# A nanobody against ribonuclease VapC

The target was ribonuclease VapC from Pseudonocardiaceae: MIYFDTSALVKLVRTEAETPDLRAWIEDRSGRRAVSSSLARVELIRAVRVEGDEAIRVATRVLVEIDQLPMTMDLLDAAGALPLLLKSLDAIHLASALRLRGDLDAFVAYDKKLLVAADEMGLPTASPGTSG

The starting nanobody was: QVQLQESGGGLVQPGGSLRLSCAASGFTFSDYAMSWVRQAPGEGREWVSRIGPILGRTYYADSVKGRFTIARDNVKNTLYLLMDSLKSDDTAVYYCARIRENSYDEDDFDYWGQGTQVTVSS

In silico complex, binder last:
Amino acid sequence: MIYFDTSALVKLVRTEAETPDLRAWIEDRSGRRAVSSSLARVELIRAVRVEGDEAIRVATRVLVEIDQLPMTMDLLDAAGALPLLLKSLDAIHLASALRLRGDLDAFVAYDKKLLVAADEMGLPTASPGTSG
Amino acid sequence: QVQLQESGGGLVQPGGSLRLSCAASGFTFSDYAMSWVRQAPGEGREWVSRIGPILGRTYYADSVKGRFTIARDNVKNTLYLLMDSLKSDDTAVYYCARIRENSYDEDDFDYWGQGTQVTVSS
């Protein structure tokens, strides 16, 4: 499975500098399940809605193509208890990905604090198209 | 000119495997959901499988779940169907079909290939 943070999903809706490398990276891993949090339903639409109706349609298509983990009370409690300094929404993504760590091939994000936190928790982080 | 060209069909024994390919040209392949559809002699067309364009989410008809695998290569503009544990009921002409842009309906196809024959026989 590949977990996508909303920062990665945005690059699939609108073309950014990393988008070509991200698409190639996904293609090399064809057949892997794409997963995110149900939080992405809010974050992705709000992030791209100023781009207009076409961007919203593309974002909706992205959301249809991912498995979305529910934000259960147990998950939200786990997110709140993470021993890391993160924004609340990033903590929800990290807690969601940690529920999958035995089956997770990659955790894809572009937020530096989130990537550092995910790496410290032992997740296989990736940010295709970043120079580094 | 939209073109879809299937290959890889043939005669196979029950329990055998085949890999179908569909070469796509004349459109931006990576923008479209793609399907495999089959038609047995004297019957209507039956949807088999679909794959999404962006993240490659797969969907299968109940009759083929666990036995068939759909895949796509957006670099080579090619759609695949790996068929395992083949049964006589899988005997059909298999078509590669393009789903109309922005459609989520499994039957909303706008272009079809010529088909490739799969025959499962003792």

The site centred on the target helix running from E54 to E65, which mixed charged side chains (E54, R57, R61, E65) with valines (V58, V62, V64). Beside it, target F4, L12, I26, A34 and I66 formed a hydrophobic patch. The nanobody began with CDR2 residues I54 and L55 against the helix and patch, and CDR3 residues N102 and Y104 against target R61. Numbering is sequential along each chain and follows no antibody scheme.

All structures were predicted, and every outcome came from comparing computed interfaces, with nothing measured.

## The helix face around target R61 and E65

The mutations A33Q+G52T left predicted affinity about level. Binder T52 hydrogen-bonded to target E65 and packed against it, where glycine had only grazed it, while position 33 still had no steady partner. Nearby CDR2 contacts were both gained and lost, perhaps cancelling out, and the starting design was kept.

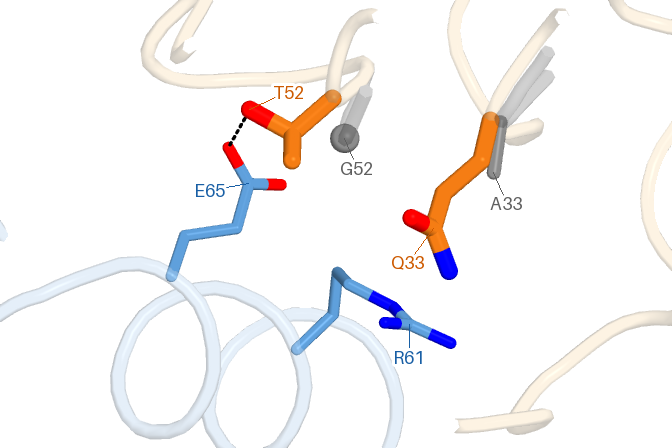
G52T and A33Q beside target R61 and E65, with old side chains in gray, new ones in orange and target residues in blue. Here and below, any dashes link polar atoms that lie close in one sampled model; some don't hold up in repeat predictions, and the text doesn't count them.

With I54E+L55Y+Y104F, modelled association seemed to deteriorate sharply. No reliable pose emerged to explain why. Binder I54 had rested against target L12, V62 and E65, plausibly poor surroundings for a carboxylate, but either other mutation could have contributed.

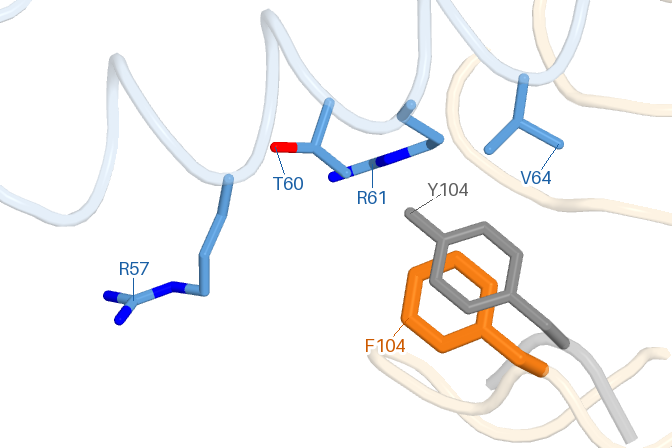
Y104F near target R57, T60, R61 and V64, with the variant laid onto the earlier pose.

Next came D31I+A33Q+G52T. Predicted affinity improved greatly, making this the best design so far. Binder D31 had only brushed target R61, whereas I31 lay against target R57, V58 and R61. The pose shifted, binder Q33 reached target R61, and binder E101 formed a salt bridge with target R57. Since A33Q+G52T alone had been neutral, D31I made the difference in this background, probably because isoleucine suited the valine and the aliphatic stems of the arginines.

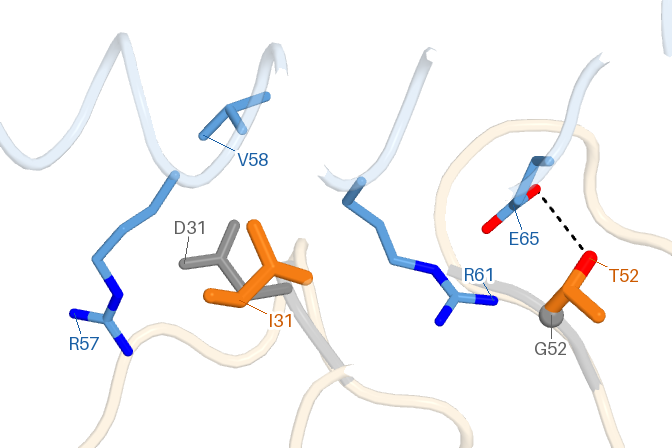
D31I and G52T with target R57, V58, R61 and E65, the old binder laid onto the new pose.

P53N+L55I+R57S sent predicted affinity far down. Binder P53 had packed against target R61 and E65, L55 against E65, and binder R57 had hydrogen-bonded to the target backbone at S30 and R32. The variant could not be placed with confidence, so the cause stayed unclear, although replacing proline may have loosened CDR2.

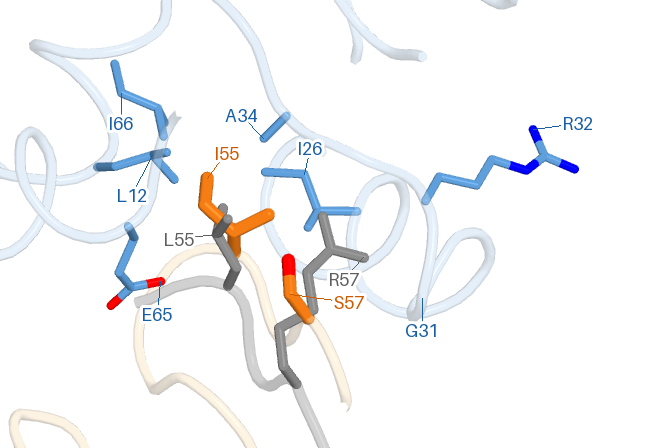
L55I and R57S near target L12, I26, R32, A34 and E65.

With T28S+I54M, computed association appeared much weaker. Binder M54 kept the isoleucine's contacts and added target V58, but S28 nearly lost touch with target E54, and binder I31 came away from target R57 and R61. The longer methionine may have crowded CDR1, though its effect was not separated from that of T28S.

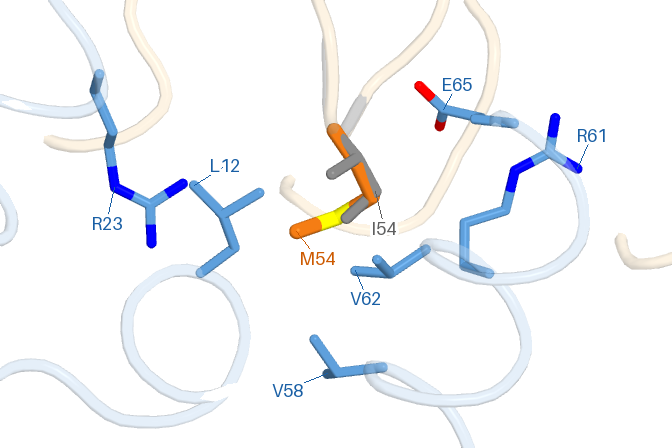
I54M among target L12, V58, R61, V62 and E65.

## The hydrophobic patch and target V64

L55F followed. Predicted affinity improved, and the mutation was carried forward. In the shifted pose, binder L55 had contacted only target E65. F55 kept the backbone hydrogen bond there and also reached target F4, L12, I26, A34 and I66, suggesting that the larger ring filled space the leucine had left open.

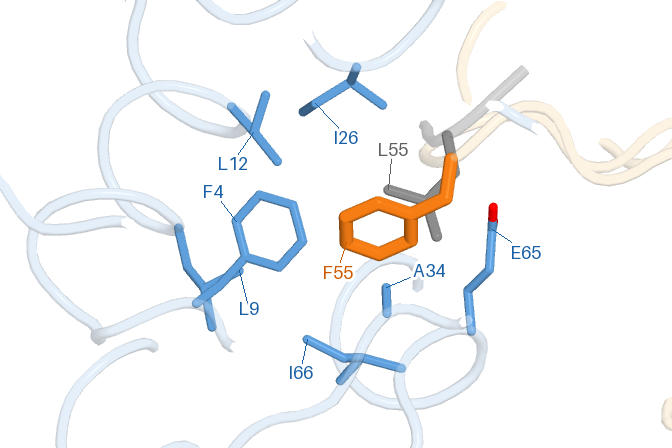
L55F among target F4, L12, I26, A34, E65 and I66.

N102I brought predicted affinity down. Binder N102 had rested against target V64, whereas isoleucine found no lasting contact. A nearby valine was apparently not enough to accommodate a branched hydrophobic side chain here.

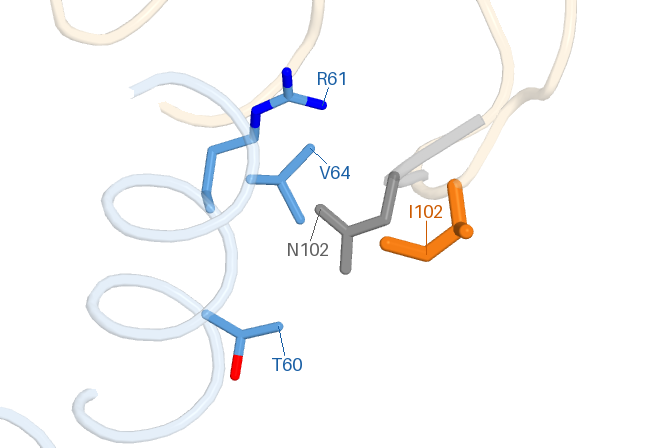
N102I near target T60, R61 and V64.

## CDR1 and CDR2 across the site

With T28D+I31E, modelled association seemed to deteriorate badly. Binder D28 lost the threonine's hydrogen bond to target E54. Binder E31 traded the isoleucine's packing for a salt bridge to target R61, but also sat close to the negative charge of target E54. Repulsion and lost packing probably outweighed the new ion pair.

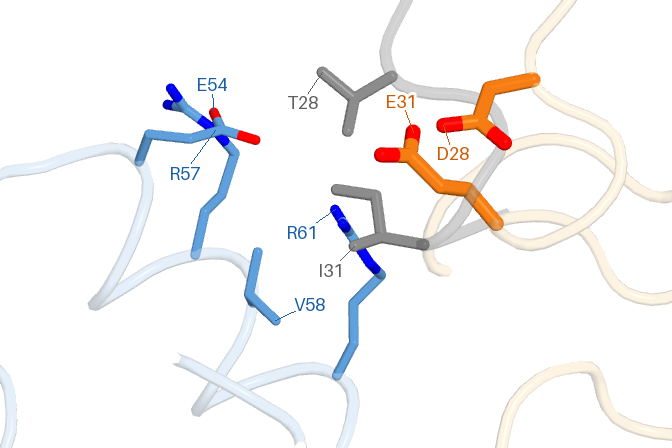
I31E and T28D beside target E54, R57, V58 and R61.

The next variant carried Y32E. Predicted affinity worsened greatly. Binder Y32 had scarcely touched target R57, and E32 gained a salt bridge to target R61. However, binder I31 and Q33 lost their packing on that arginine, and T28 lost its hydrogen bond. The tyrosine may have supported the shape of CDR1, or the glutamate may have drawn R61 away from its other partners.

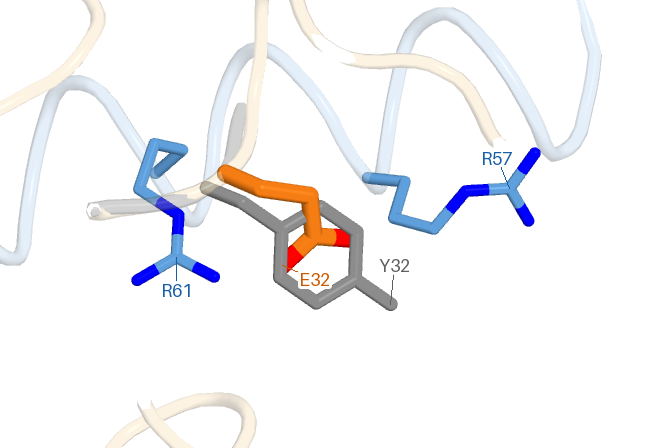
Y32E beside target R57 and R61.

For T28Y+T52Y+I54Q, expected affinity was far lower, and the variant had no dependable pose. Binder T28 and T52 had hydrogen-bonded to target E54 and E65 respectively, and I54 had packed along the helix. Bulky tyrosines or a polar glutamine could each have disturbed that fit.

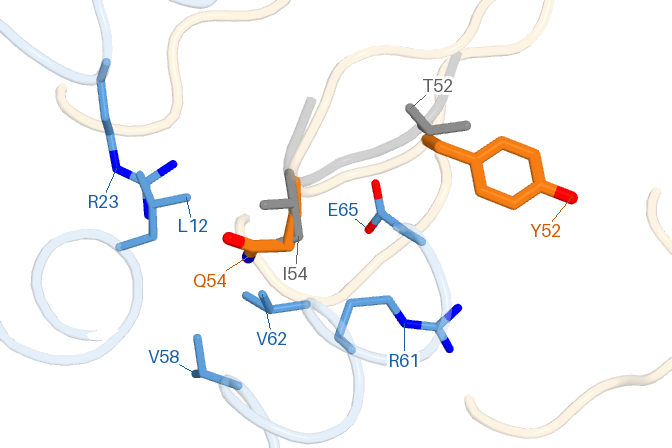
I54Q and T52Y near target L12, R61, V62 and E65.

With F55G+Y104F, computed association appeared to weaken severely. Glycine at binder position 55 gave up the hydrophobic patch, and residue 104 moved from target V64 to T60. The pose shifted, and binder I31 left target R57 and V58. Removal of the F55 ring was the likelier cause, though it was not tested alone.

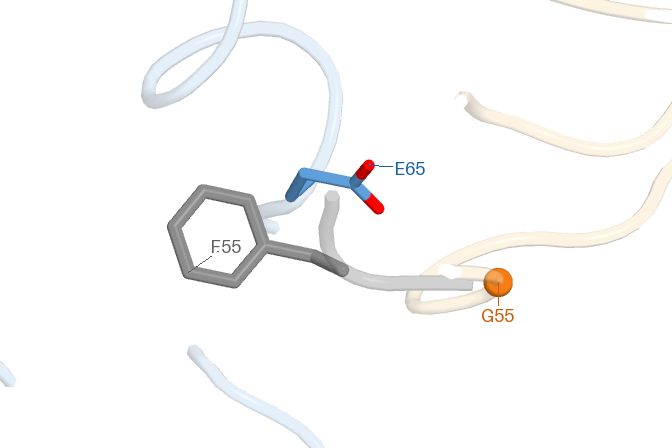
F55G beside target E65, the old binder laid onto the new pose.

Then came I31E+Q33R+T52G. Predicted affinity fell steeply. In an altered pose, binder E31 had no stable contact, R33 still packed on target R61 but brought a like charge to it, and G52 lost the threonine's hydrogen bond to target E65. Any of these could have been costly.

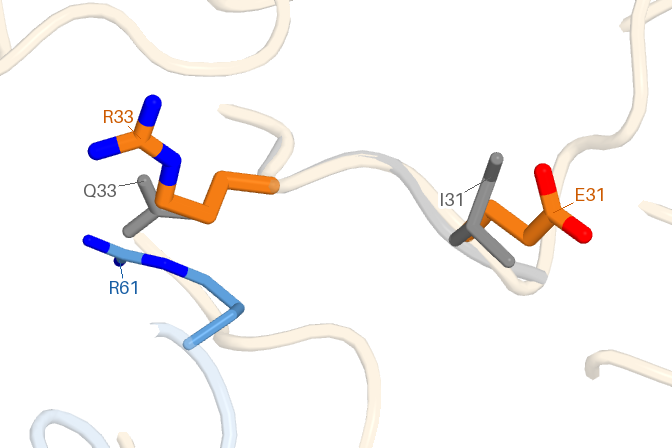
I31E and Q33R beside target R61, the old binder laid onto the new pose.

I31P+I54L drove predicted affinity sharply down. Binder P31 kept none of the isoleucine's packing, while L54 held target V62 and E65 but lost R61. Binder Q33 and P53 also parted from R61, suggesting that this surface needed a particular shape as well as nonpolar character.

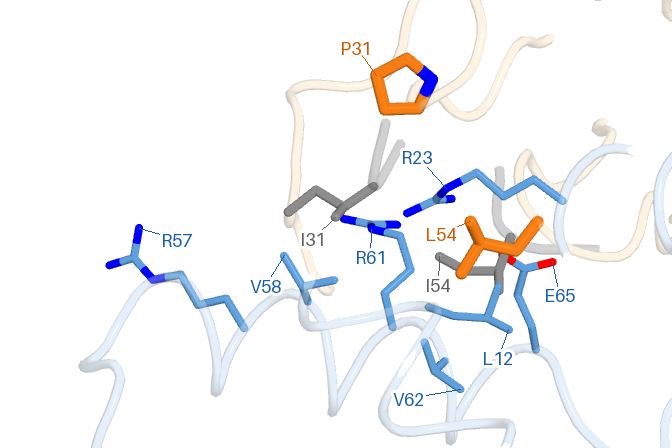
I54L and I31P near target R57, V58, R61, V62 and E65.

With Q33E+F55H, modelled association seemed far poorer. No trustworthy pose showed whether binder E33 could pair with target R61. Histidine, smaller and more polar than phenylalanine, may have suited the hydrophobic patch less well. The L55F variant remained the best design so far.

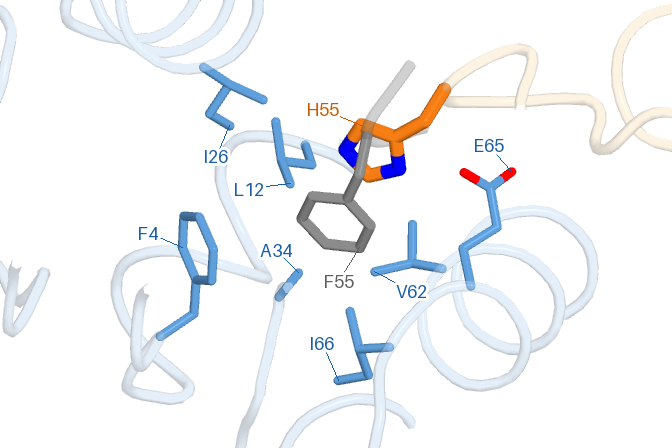
F55H among target F4, L12, I26, A34 and I66.

## The target loop at S30 and the CDR3 edge

R57S+Y104L was tried next. Predicted affinity improved, and both mutations were retained. Binder R57 had lain near the like charge of target R33, whereas S57 just brushed target S30. Binder L104 gave up the tyrosine's contact with target V64. Relief of repulsion was a plausible reason for the gain, but neither mutation was isolated.

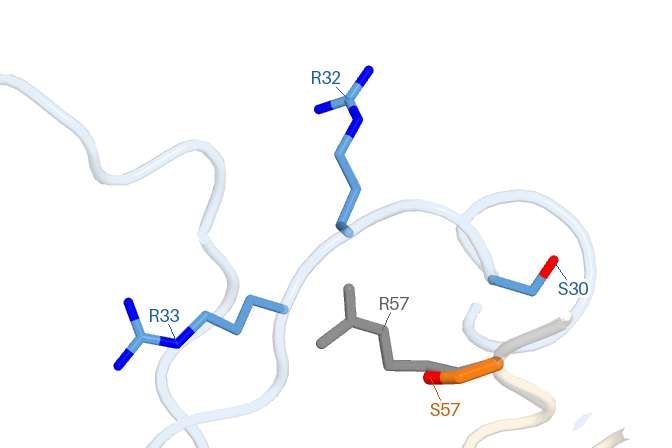
R57S beside target S30, R32 and R33.

F55M+S57H lowered predicted affinity. Binder H57 gained packing on target S30 and a hydrogen bond to the backbone of target R32, but M55 kept only F4 and A34 of the target patch. The new loop contacts probably failed to make up for the ring's broader coverage.

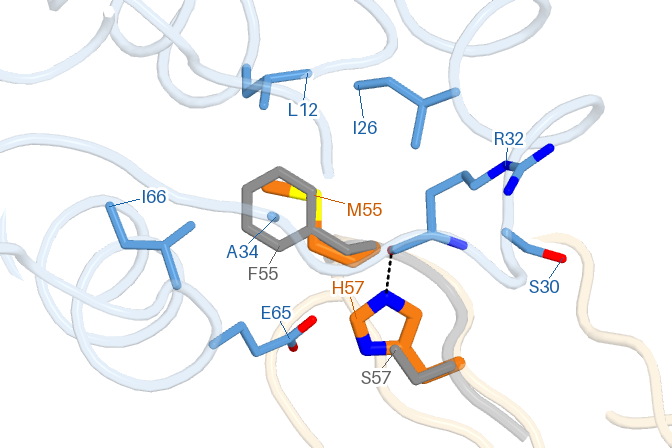
F55M and S57H near target L12, I26, S30, R32 and A34.

With Q33Y+E101S, computed association seemed to deteriorate greatly. Binder Y33 lost the glutamine's packing on target R61, and S101 exchanged the salt bridge with target R57 for a hydrogen bond to R61. The pose moved and binder I31 lost its hold on the helix, which may explain the size of the decline.

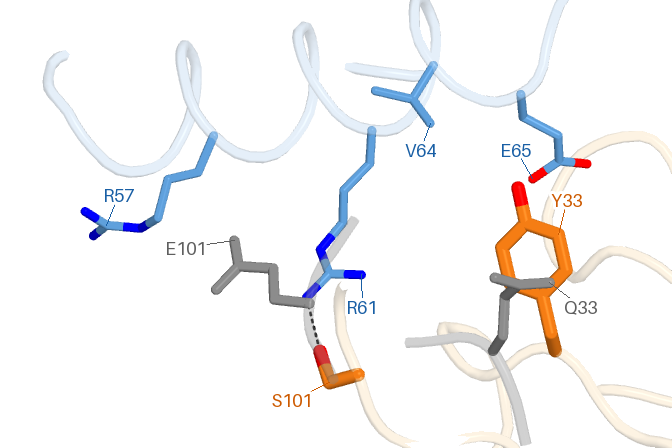
Q33Y and E101S near target R57, R61, V64 and E65.

## The interface as a whole

The best design overall carried D31I+A33Q+G52T+L55F+R57S+Y104L. It had a confidently modelled interface and was predicted to bind far better than the starting nanobody.

Its sequence was: QVQLQESGGGLVQPGGSLRLSCAASGFTFSIYQMSWVRQAPGEGREWVSRITPIFGSTYYADSVKGRFTIARDNVKNTLYLLMDSLKSDDTAVYYCARIRENSLDEDDFDYWGQGTQVTVSS

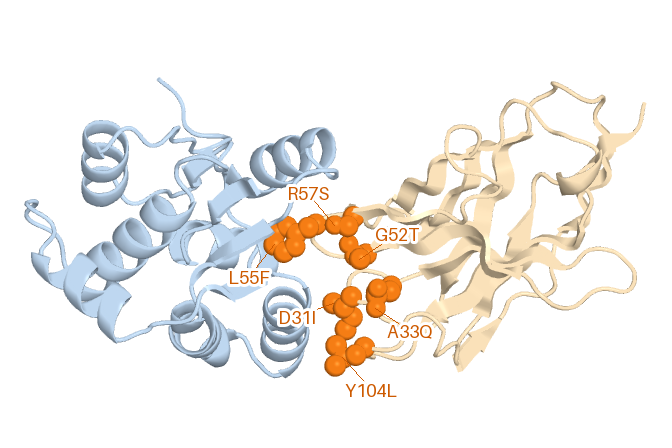
The final complex, with the target in pale blue, the binder in pale orange and side chains that differ from the start as orange spheres.

The predictions favored two hydrophobic anchors on the binder: isoleucine at 31 against target R57, V58 and R61, and phenylalanine at 55 in the patch around target F4, L12 and I26. Single mutations also supported keeping binder Y32 over glutamate and N102 over isoleucine.

Other positions changed only in combination, so their preferences were less certain. The favored binder used small hydroxyl side chains, T28 and T52, to hydrogen-bond with target E54 and E65. Its Q33, P53 and I54 packed around target R61, the backbone at 54 and 55 bonded to target E65, and its E101 paired with target R57. Binder position 57 was small and uncharged.

The predictions disfavored acidic residues at binder positions 31 and 32, and variants that replaced I54 or put a smaller or more polar residue in place of F55. Despite the arginines on this target's helix, they favored preserving the packing around R61 over trading it for a salt bridge.